Fitting a nanobody to RecQ-mediated genome instability protein 2

How can a binder cover nonpolar strand residues while also satisfying the polar side chains and proline-rich loop around them? That is the chemical problem at this site on RecQ-mediated genome instability protein 2 (RMI2), from jawed vertebrates. The binder is a nanobody, with three variable loops (CDR1, CDR2 and CDR3) on a framework.

Target sequence: MASDSPSAGSCRVRGPSPAVRIPTAPPLKLLAEQLRRCAVGGPGAWRLAREPAGRAPLELAVVWMQGRVLEAAEKGSWARLRDPSGVFTVQGLERVPQGKPCLAPGKYVMIMGVIQTCNPEPCLQAVKMTDLSENPIHESMWELEVEDLHRNIP

Starting nanobody: QVQLQESGGGLVQPGGSLRLSCTASESISGLVMVGWYRQISGKERELVARIFMNREGGDYSDSVKGRFTITRDNTKNTVYLQMNSLKRGDTAVYYCNALSIKDDRASNIWGQGTQVTVSS

In silico complex, binder last:
């Protein structure tokens, strides 16, 4: 699998191809604090260091995050959310499935988003939103789900 | 999976203009993002411009703001990069890039690239 920032010269037998098709991959789950620590990665991507654990950094572009809505624009163009580790902003919610103007402070939501910026406050461009408010177990378990996922990434 | 085909590259003098086209094999209205990257010889690919299908406006690198404009035509499944006031430093291979998400899986798709050469 070629990286998101393909370098020439990896395909020695047949020569490198200038165009690369990237296989599909599920987005990783993240907490706001992890996203805030990312640095710029390859083209269109961000990099999360894992040096204390002795593991290679992660290349990220699309992520899953959850949070409680702290505030939202009247038309849903943006919302500010909080998870156990911090706050983040999501843009473009009015145009995603199930993101139409039904957002309100106090709702608990799951967001698939493209990373826009990571600091000083993380910002995502929304791809998908799901309202998880009806089952409180989602919020109580989220931090553990993220931690378990990351423990198991080689 | 969506396929991308670039066209419109070529040789142009400094100060000139070119319009690049990126035509998708499927409807672009179903994509999350379409954009242009470029690779200047000896460097890594860098963002030039991109648009998100659920947001107005485009994102531009600082080096091209005011000179390049990204637009789309959903009826032709095509995204355009209008490049004005071209400089020798704009010489690069320009790649179309798209982000598709289906069944919660992301695909980052690249075209084959088109050469833009700014030279007198």
């Amino acid at each position: 699998m070629a990286s998101d920032s393909p370098s020439a010269g990896s395909c020695r037998v047949r020569g490198p191809s200038p165009a690369v098709r990237i296989p599909t991959a599920p987005p990783l789950k993240l907490l706001a604090e992890q996203l805030r620590r990312c640095a710029v990665g390859g083209p269109g991507a961000w990099r999360l260091a894992r040096e204390p654990a002795g593991r290679a950094p992660l290349e990220l572009a699309v992520v899953w995050m959850q949070g409680r809505v702290l505030e939202a624009a009247e038309k849903g163009s943006w919302a500010r959310l909080r998870d156990p580790s911090g706050v983040f902003t999501v843009q473009g919610l009015e145009r995603v499935p199930q993101g139409k103007p039904c957002l309100a402070p106090g709702k608990y939501v799951m967001i698939m988003g493209v990373i826009q910026t990571c600091n000083p406050e993380p910002c995502l461009q929304a791809v998908k939103m799901t309202d998880l408010s009806e089952n409180p177990i989602h919020e109580s378990m989220w931090e553990l789900e993220v931690e378990d996922l990351h423990r198991n990434i080689p | 999976q969506v396929q991308l085909q670039e066209s419109g590259g070529g040789l142009v003098q400094p100060g000139g203009s070119l319009r690049l086209s990126c035509t998708a094999s499927e409807s672009i209205s179903g994509l999350v993002m379409v954009g242009w990257y470029r690779q200047i010889s000896g460097k890594e690919r860098e963002l030039v411009a991109r648009i998100f299908m659920n947001r107005e406006g485009g994102d531009y690198s600082d080096s091209v703001k005011g000179r390049f404009t990204i637009t789309r035509d959903n009826t032709k499944n095509t995204v355009y990069l209008q490049m004005n006031s071209l400089k020798r430093g704009d010489t690069a291979v320009y790649y179309c890039n798209a982000l598709s998400i289906k069944d919660d899986r992301a695909s980052n798709i690249w075209g084959q690239g088109t050469q833009v050469t700014v030279s007198s």

All structures and binding outcomes here are computed, not measured in a laboratory. Numbering runs sequentially along each chain, without an antibody scheme. Every change is in the binder, and the residues it touches are the target's. Each variant is built on and compared with the reference, the best design so far.

1. Binder D104, in CDR3, lies against target W64 and M112 and forms a salt bridge with K128. Does D104→L improve complementarity at the interface? No, predicted binding worsens, and the model cannot place the binder with confidence. Leucine could suit the nonpolar neighbors, but it is probably a poor companion for the charged lysine.

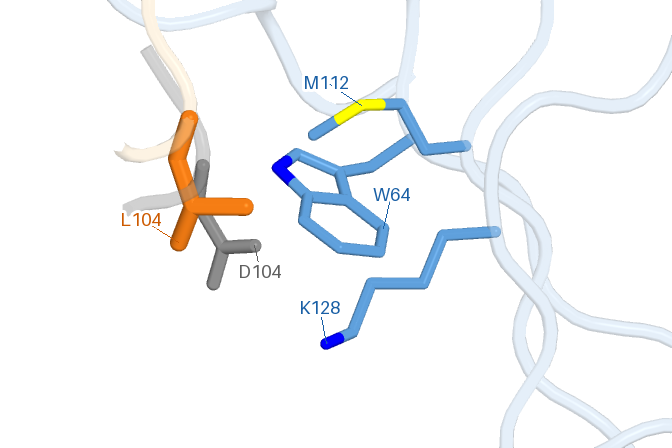
D104→L beside target W64, M112 and K128, with the old side chain gray, the new one orange and target residues blue. In every panel, a dashed line is a polar contact in that particular model; the text counts only contacts that most of the models share.

2. L99, also in CDR3, rests on V62 in a target strand. Can the L99→F variant out-bind the reference? No, it is predicted to fall far short, with no reliable pose. Both side chains are hydrophobic, so the likely trouble is shape: a flat, rigid ring may not fit where branched leucine does.

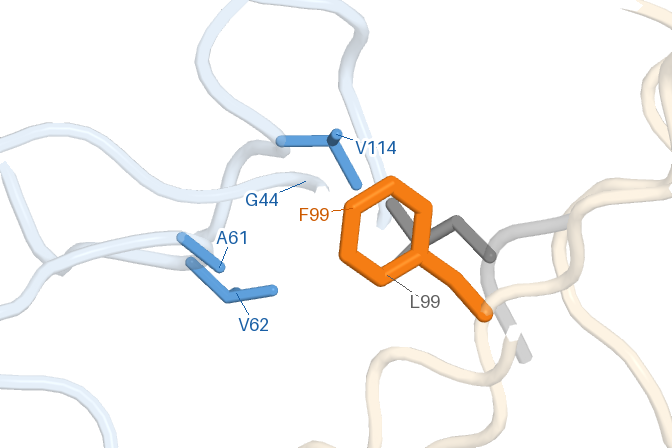
L99→F with target G44, A61, V62 and V114.

3. In CDR3, D104 meets target W64, M112 and K128, while S107 only grazes T24. Do D104→G and S107→Y together give the target a stronger partner? No, a weaker one is predicted, and its placement is uncertain. Glycine removes a side chain and may loosen the loop, while tyrosine adds bulk. Either could be responsible.

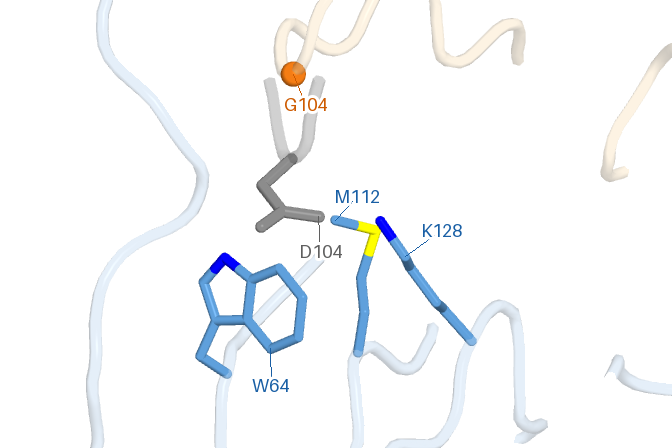
D104→G with target W64, M112 and K128.

4. M33 in CDR1 has no steady contact with the target, and R50 in CDR2 hydrogen-bonds to Q116. Should the pair M33→R and R50→K be avoided? No, it boosts predicted binding, and this variant becomes the reference. K50 keeps the hydrogen bond, R33 brushes target G44 and V114, and the pose shifts so that binder I101 also reaches V62. Better seating of CDR3 may explain the gain, though this comparison cannot credit either change alone.

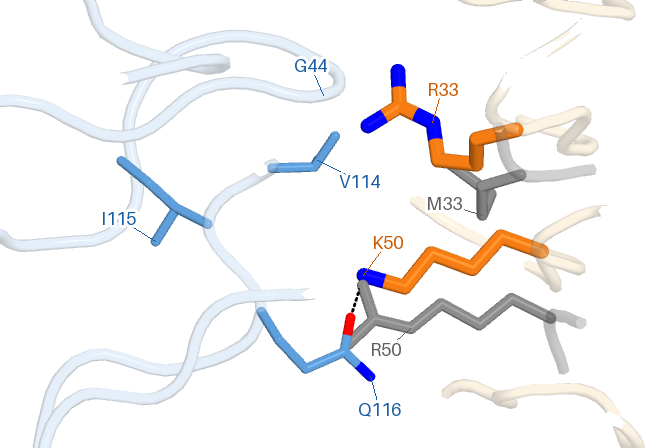
M33→R and R50→K with target G44, V114, I115 and Q116.

5. In the new reference, binder D59 in CDR2 hydrogen-bonds to target Q116, and I101 in CDR3 sits against V62, M112 and V127. Does the variant with D59→S and I101→L hold the target more tightly? Seemingly not; its predicted grip loosens greatly, and no dependable pose emerges. Serine may be too short to reach Q116, or leucine's different branching may spoil the nonpolar fit.

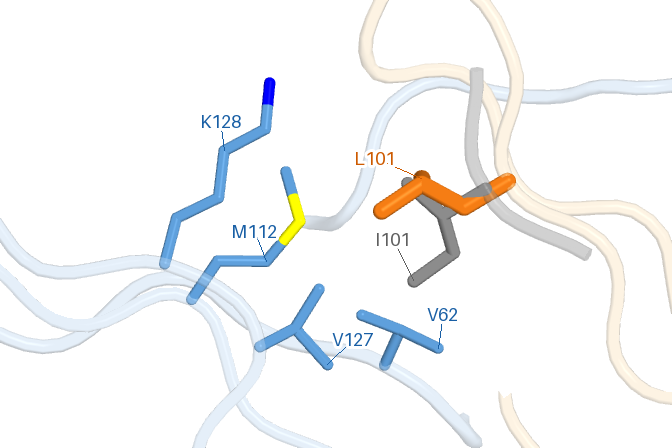
I101→L with target V62, M112, V127 and K128.

6. Binder L99 now contacts both V62 and V114 on the target's strands. Is it true that the L99→W variant binds more poorly than the reference? Yes, far more poorly in the prediction, which settles on no clear pose. Like phenylalanine, the still larger tryptophan probably cannot nestle against the valines.

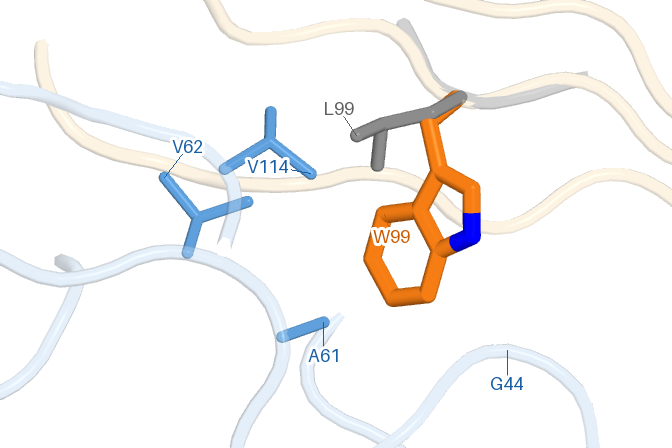
L99→W, overlaid on the reference pose, with target G44, A61, V62 and V114.

7. F52 in CDR2 lies across target V114, Q116 and Q125. Does F52→N improve complementarity? No, modelled binding worsens sharply. Asparagine keeps only the Q125 contact, the pose moves, and binder K50 loses its hydrogen bond to Q116. Although an amide might seem a natural match for glutamines, the broad ring apparently covers this surface better and supports the neighboring polar contact.

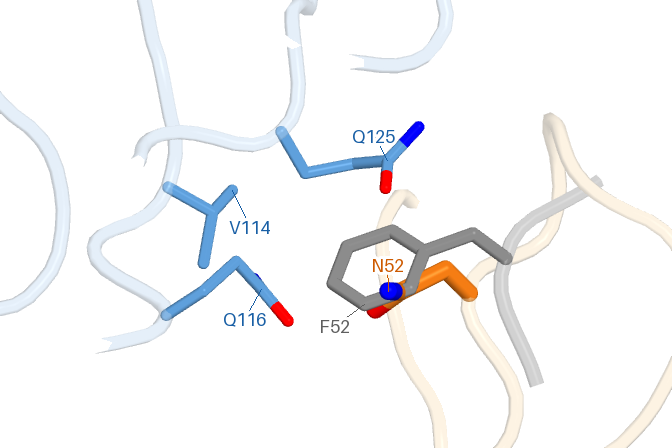
F52→N with target V114, Q116 and Q125.

8. K50 in CDR2 donates a hydrogen bond to target Q116. Can the K50→Q variant out-bind the reference? No, the prediction is roughly a tie, so lysine stays. The new glutamine only skims Q116, and in the shifted pose binder R105 leaves target T24. Neither this hydrogen bond nor the positive charge appears essential, which suggests that F52→N cost more than the bond alone.

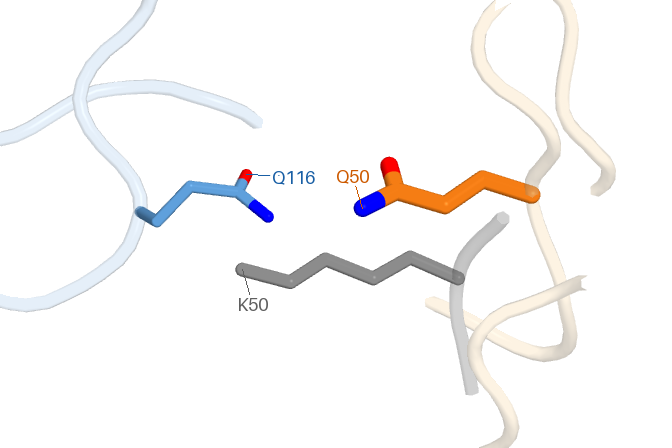
K50→Q with target Q116.

9. N108 in CDR3 makes no steady contact in the reference. Does N108→F give the target a stronger partner? Yes, a stronger one is predicted, and the change is carried forward. The ring settles against target loop residues G44 and A61, although binder N54 loses its packing against R95. Glycine and alanine leave the nearby backbone accessible, probably offering a surface that a flat ring can cover.

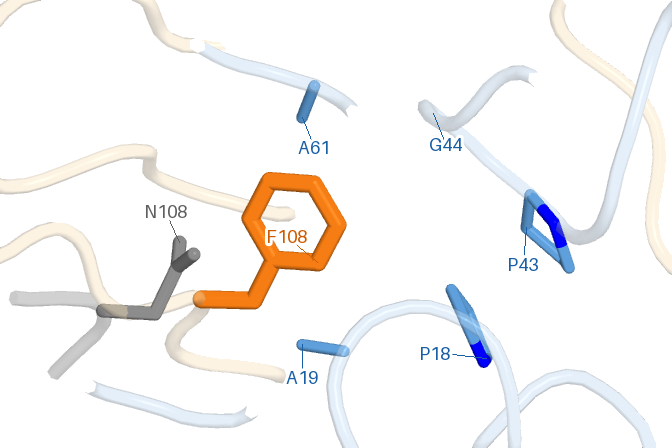
N108→F with target P18, A19, P43, G44 and A61.

10. R33 in CDR1 lightly touches target G44 and V114, while R55 in CDR2 both leans on and hydrogen-bonds to Q125. Should R33→A with R55→G be avoided? Yes, predicted binding drops. A33 has no steady contact and G55 merely brushes target R95, though binder N54 regains its contact there. Losing the Q125 bond is a tempting explanation, but with both arginines gone the cause is unresolved.

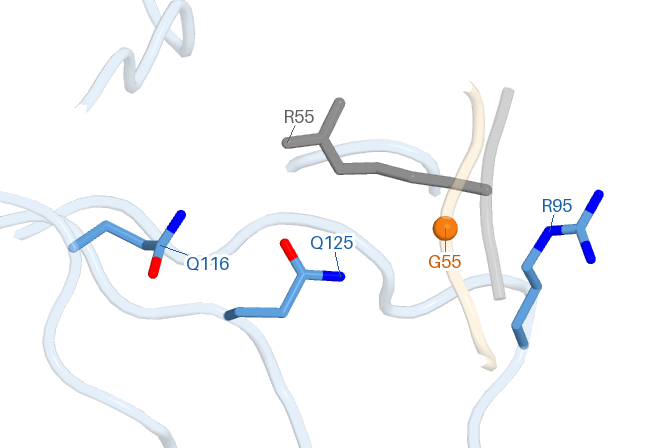
R55→G with target R95, Q116 and Q125.

11. S107 in CDR3 now rests against target loop residue T24. Does the S107→K variant hold on more tightly? Seemingly not; its computed grip stays similar, and the reference stands. Lysine finds no steady partner and may simply point into solvent, so the serine's contact probably contributes little.

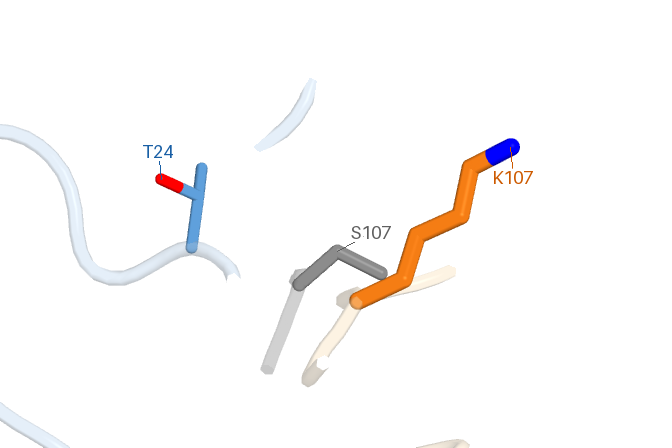
S107→K with target T24.

12. In the reference, R55 of CDR2 still packs and hydrogen-bonds with target Q125. Is it true that R55→G on its own binds more poorly? No, predicted binding is comparable, and the reference is retained. Glycine makes only glancing contact with R95 and Q125, so the arginine's bond looks dispensable. This points to R33→A as the source of the loss in variant 10, at least when paired with G55. The faint contacts of R33 do not explain why.

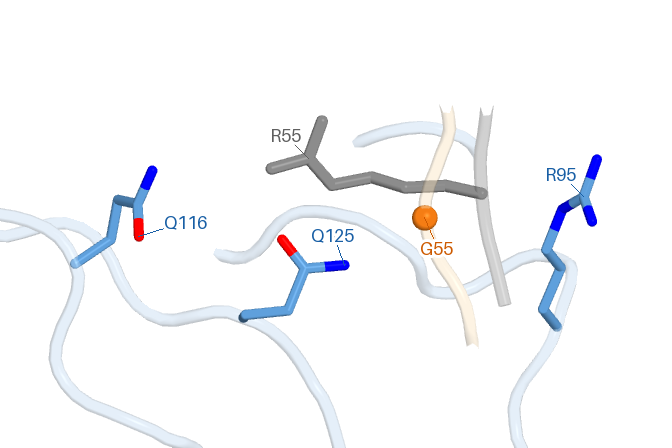
R55→G alone, with target R95, Q116 and Q125.

13. In CDR3, L99 covers target V62 and V114, and I101 covers V62, M112 and V127. Do L99→A and I101→V improve complementarity? No, predicted binding is much worse, with no trustworthy pose. Both replacements remain nonpolar but are smaller, so they probably leave gaps over the strands. Their separate shares are unknown.

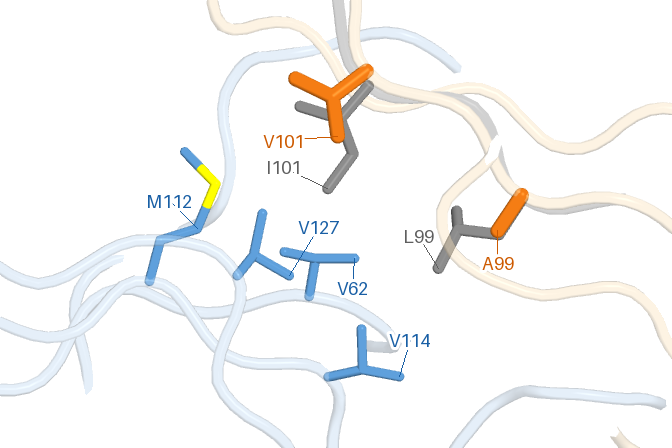
L99→A and I101→V, overlaid on the reference pose, with target V62, M112, V114 and V127.

14. Binder L99 sits on the target's V62 and V114. Can the L99→H variant out-bind the reference? No, it too is predicted to fall far short, and its position is unresolved. Histidine brings a polar ring to a nonpolar surface. Every ring tried here fares badly, suggesting a need for leucine's aliphatic shape.

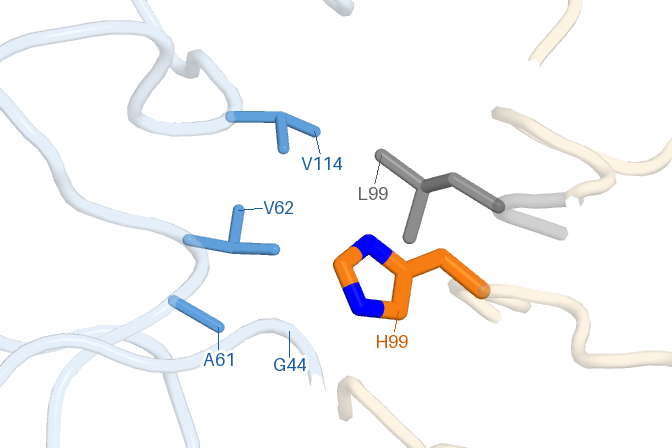
L99→H with target G44, A61, V62 and V114.

15. A106 in CDR3 touches target V62. Does A106→Y give the target a stronger partner? Yes, the model predicts a stronger one, which becomes the reference. Tyrosine keeps V62, adds packing against A25, P26, P27 and A61, and hydrogen-bonds to the backbone of A61. Its own backbone bonds to that of A25, as the alanine's did in the starting design. Elsewhere, binder Q1 meets target I22 and binder R105 hydrogen-bonds to T24. Aromatic rings pair well with proline, and this one probably helps by bridging the proline-rich loop and the strand.

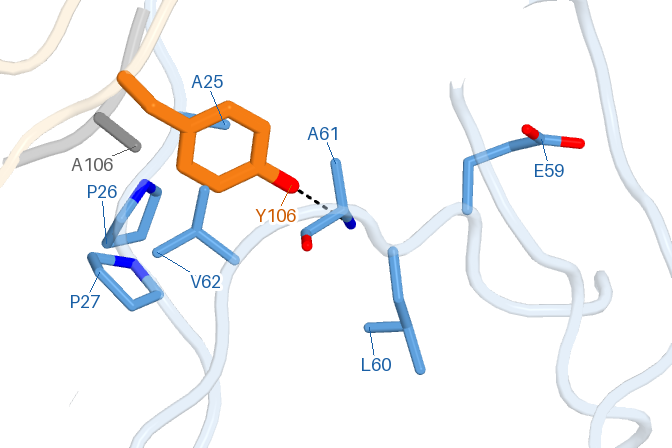
A106→Y with target A25, P26, P27, A61 and V62.

16. D104 in CDR3 now touches target M112 and keeps its salt bridge with K128. Should D104→Q be avoided? Not necessarily; it is predicted to be neutral, and aspartate stays. Glutamine retains the M112 contact without the salt bridge. Set beside the leucine result, this suggests that polarity matters more than charge here, although the reference has changed between those comparisons.

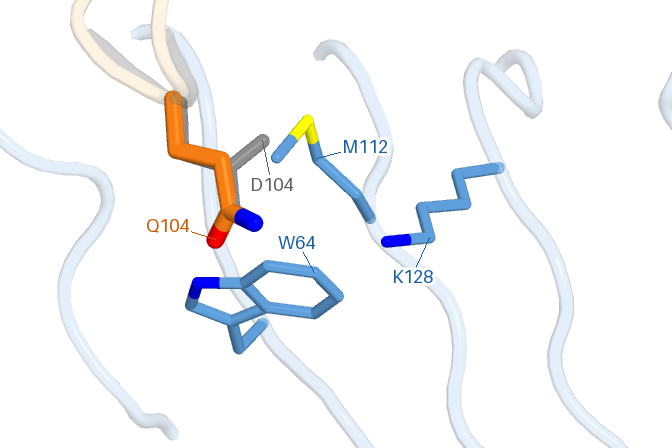
D104→Q with target W64, M112 and K128.

17. Binder I101 contacts target V62, M112 and V127, while its CDR3 neighbor D104 meets M112 and K128. Does the variant with I101→A and D104→S hold on more tightly? Seemingly not; its modelled grip is far looser. A101 hardly reaches M112 and V127, and S104 only skims its surroundings, including W64 and K128. A new contact between binder V32 and target V127 does not compensate. Since the salt bridge appears expendable, lost isoleucine packing is the likelier cause, but serine may contribute.

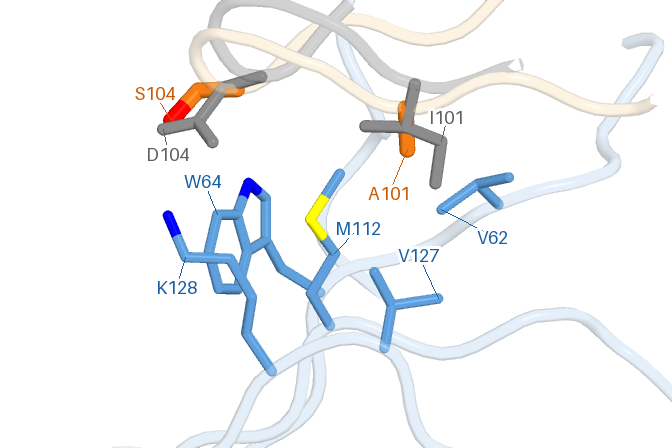
I101→A and D104→S with target V62, W64, M112, V127 and K128.

18. R105 in CDR3 lies along target T24 and A25, hydrogen-bonding to both the side chain and backbone of T24. Is it true that the R105→I variant binds more poorly? Yes, it is predicted to be weaker. Isoleucine touches T24, A25 and P26, but the hydrogen bonds vanish, the pose shifts and binder Q1 leaves target I22. Extra nonpolar contact apparently cannot replace the polar attachment to this loop.

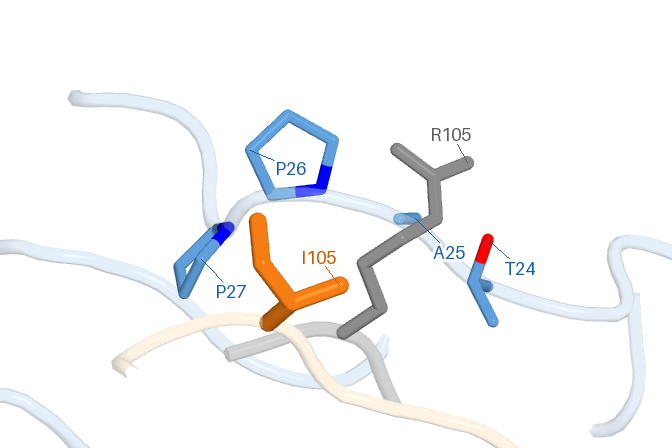
R105→I with target T24, A25, P26 and P27.

The best design overall is variant 15, which carries M33→R, R50→K, N108→F and A106→Y. It is predicted to bind far better than the starting nanobody, with a confidently modelled interface.

Final nanobody: QVQLQESGGGLVQPGGSLRLSCTASESISGLVRVGWYRQISGKERELVAKIFMNREGGDYSDSVKGRFTITRDNTKNTVYLQMNSLKRGDTAVYYCNALSIKDDRYSFIWGQGTQVTVSS

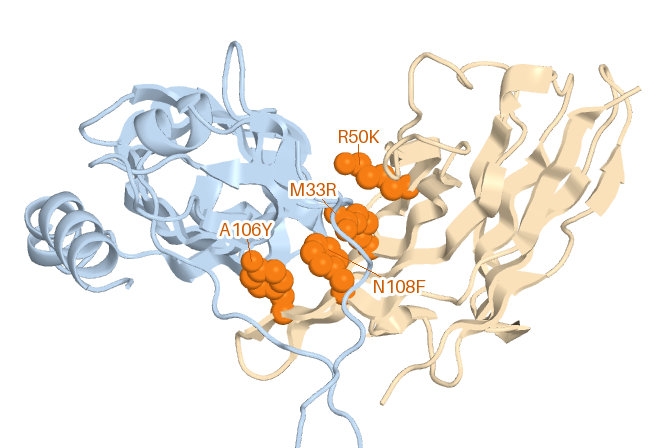
The final complex, with the target pale blue, the binder pale orange and side chains that differ from the start as orange spheres.

What does this target want from a binder? The predictions favor a closely fitted aliphatic center, with binder L99 and I101 on target V62, M112, V114 and V127. The evidence is direct for L99, whereas I101 was only changed in pairs. Around that center they favor aromatic side chains on the binder: F52 across target V114 and the strand glutamines, Y106 against the proline-rich loop, and F108 over G44 and A61.

Among the binder's polar positions, the predictions favor a hydrogen-bonding arginine at 105, aspartate or glutamine at 104, and probably arginine at 33. Positions 50, 55 and 107 each tolerate a substitution that gives up a contact. The changes to avoid, by these predictions, are rings at 99, shrinking or reshaping the 99 and 101 pair, trading F52 for a small polar residue, and putting aliphatic side chains at 104 or 105.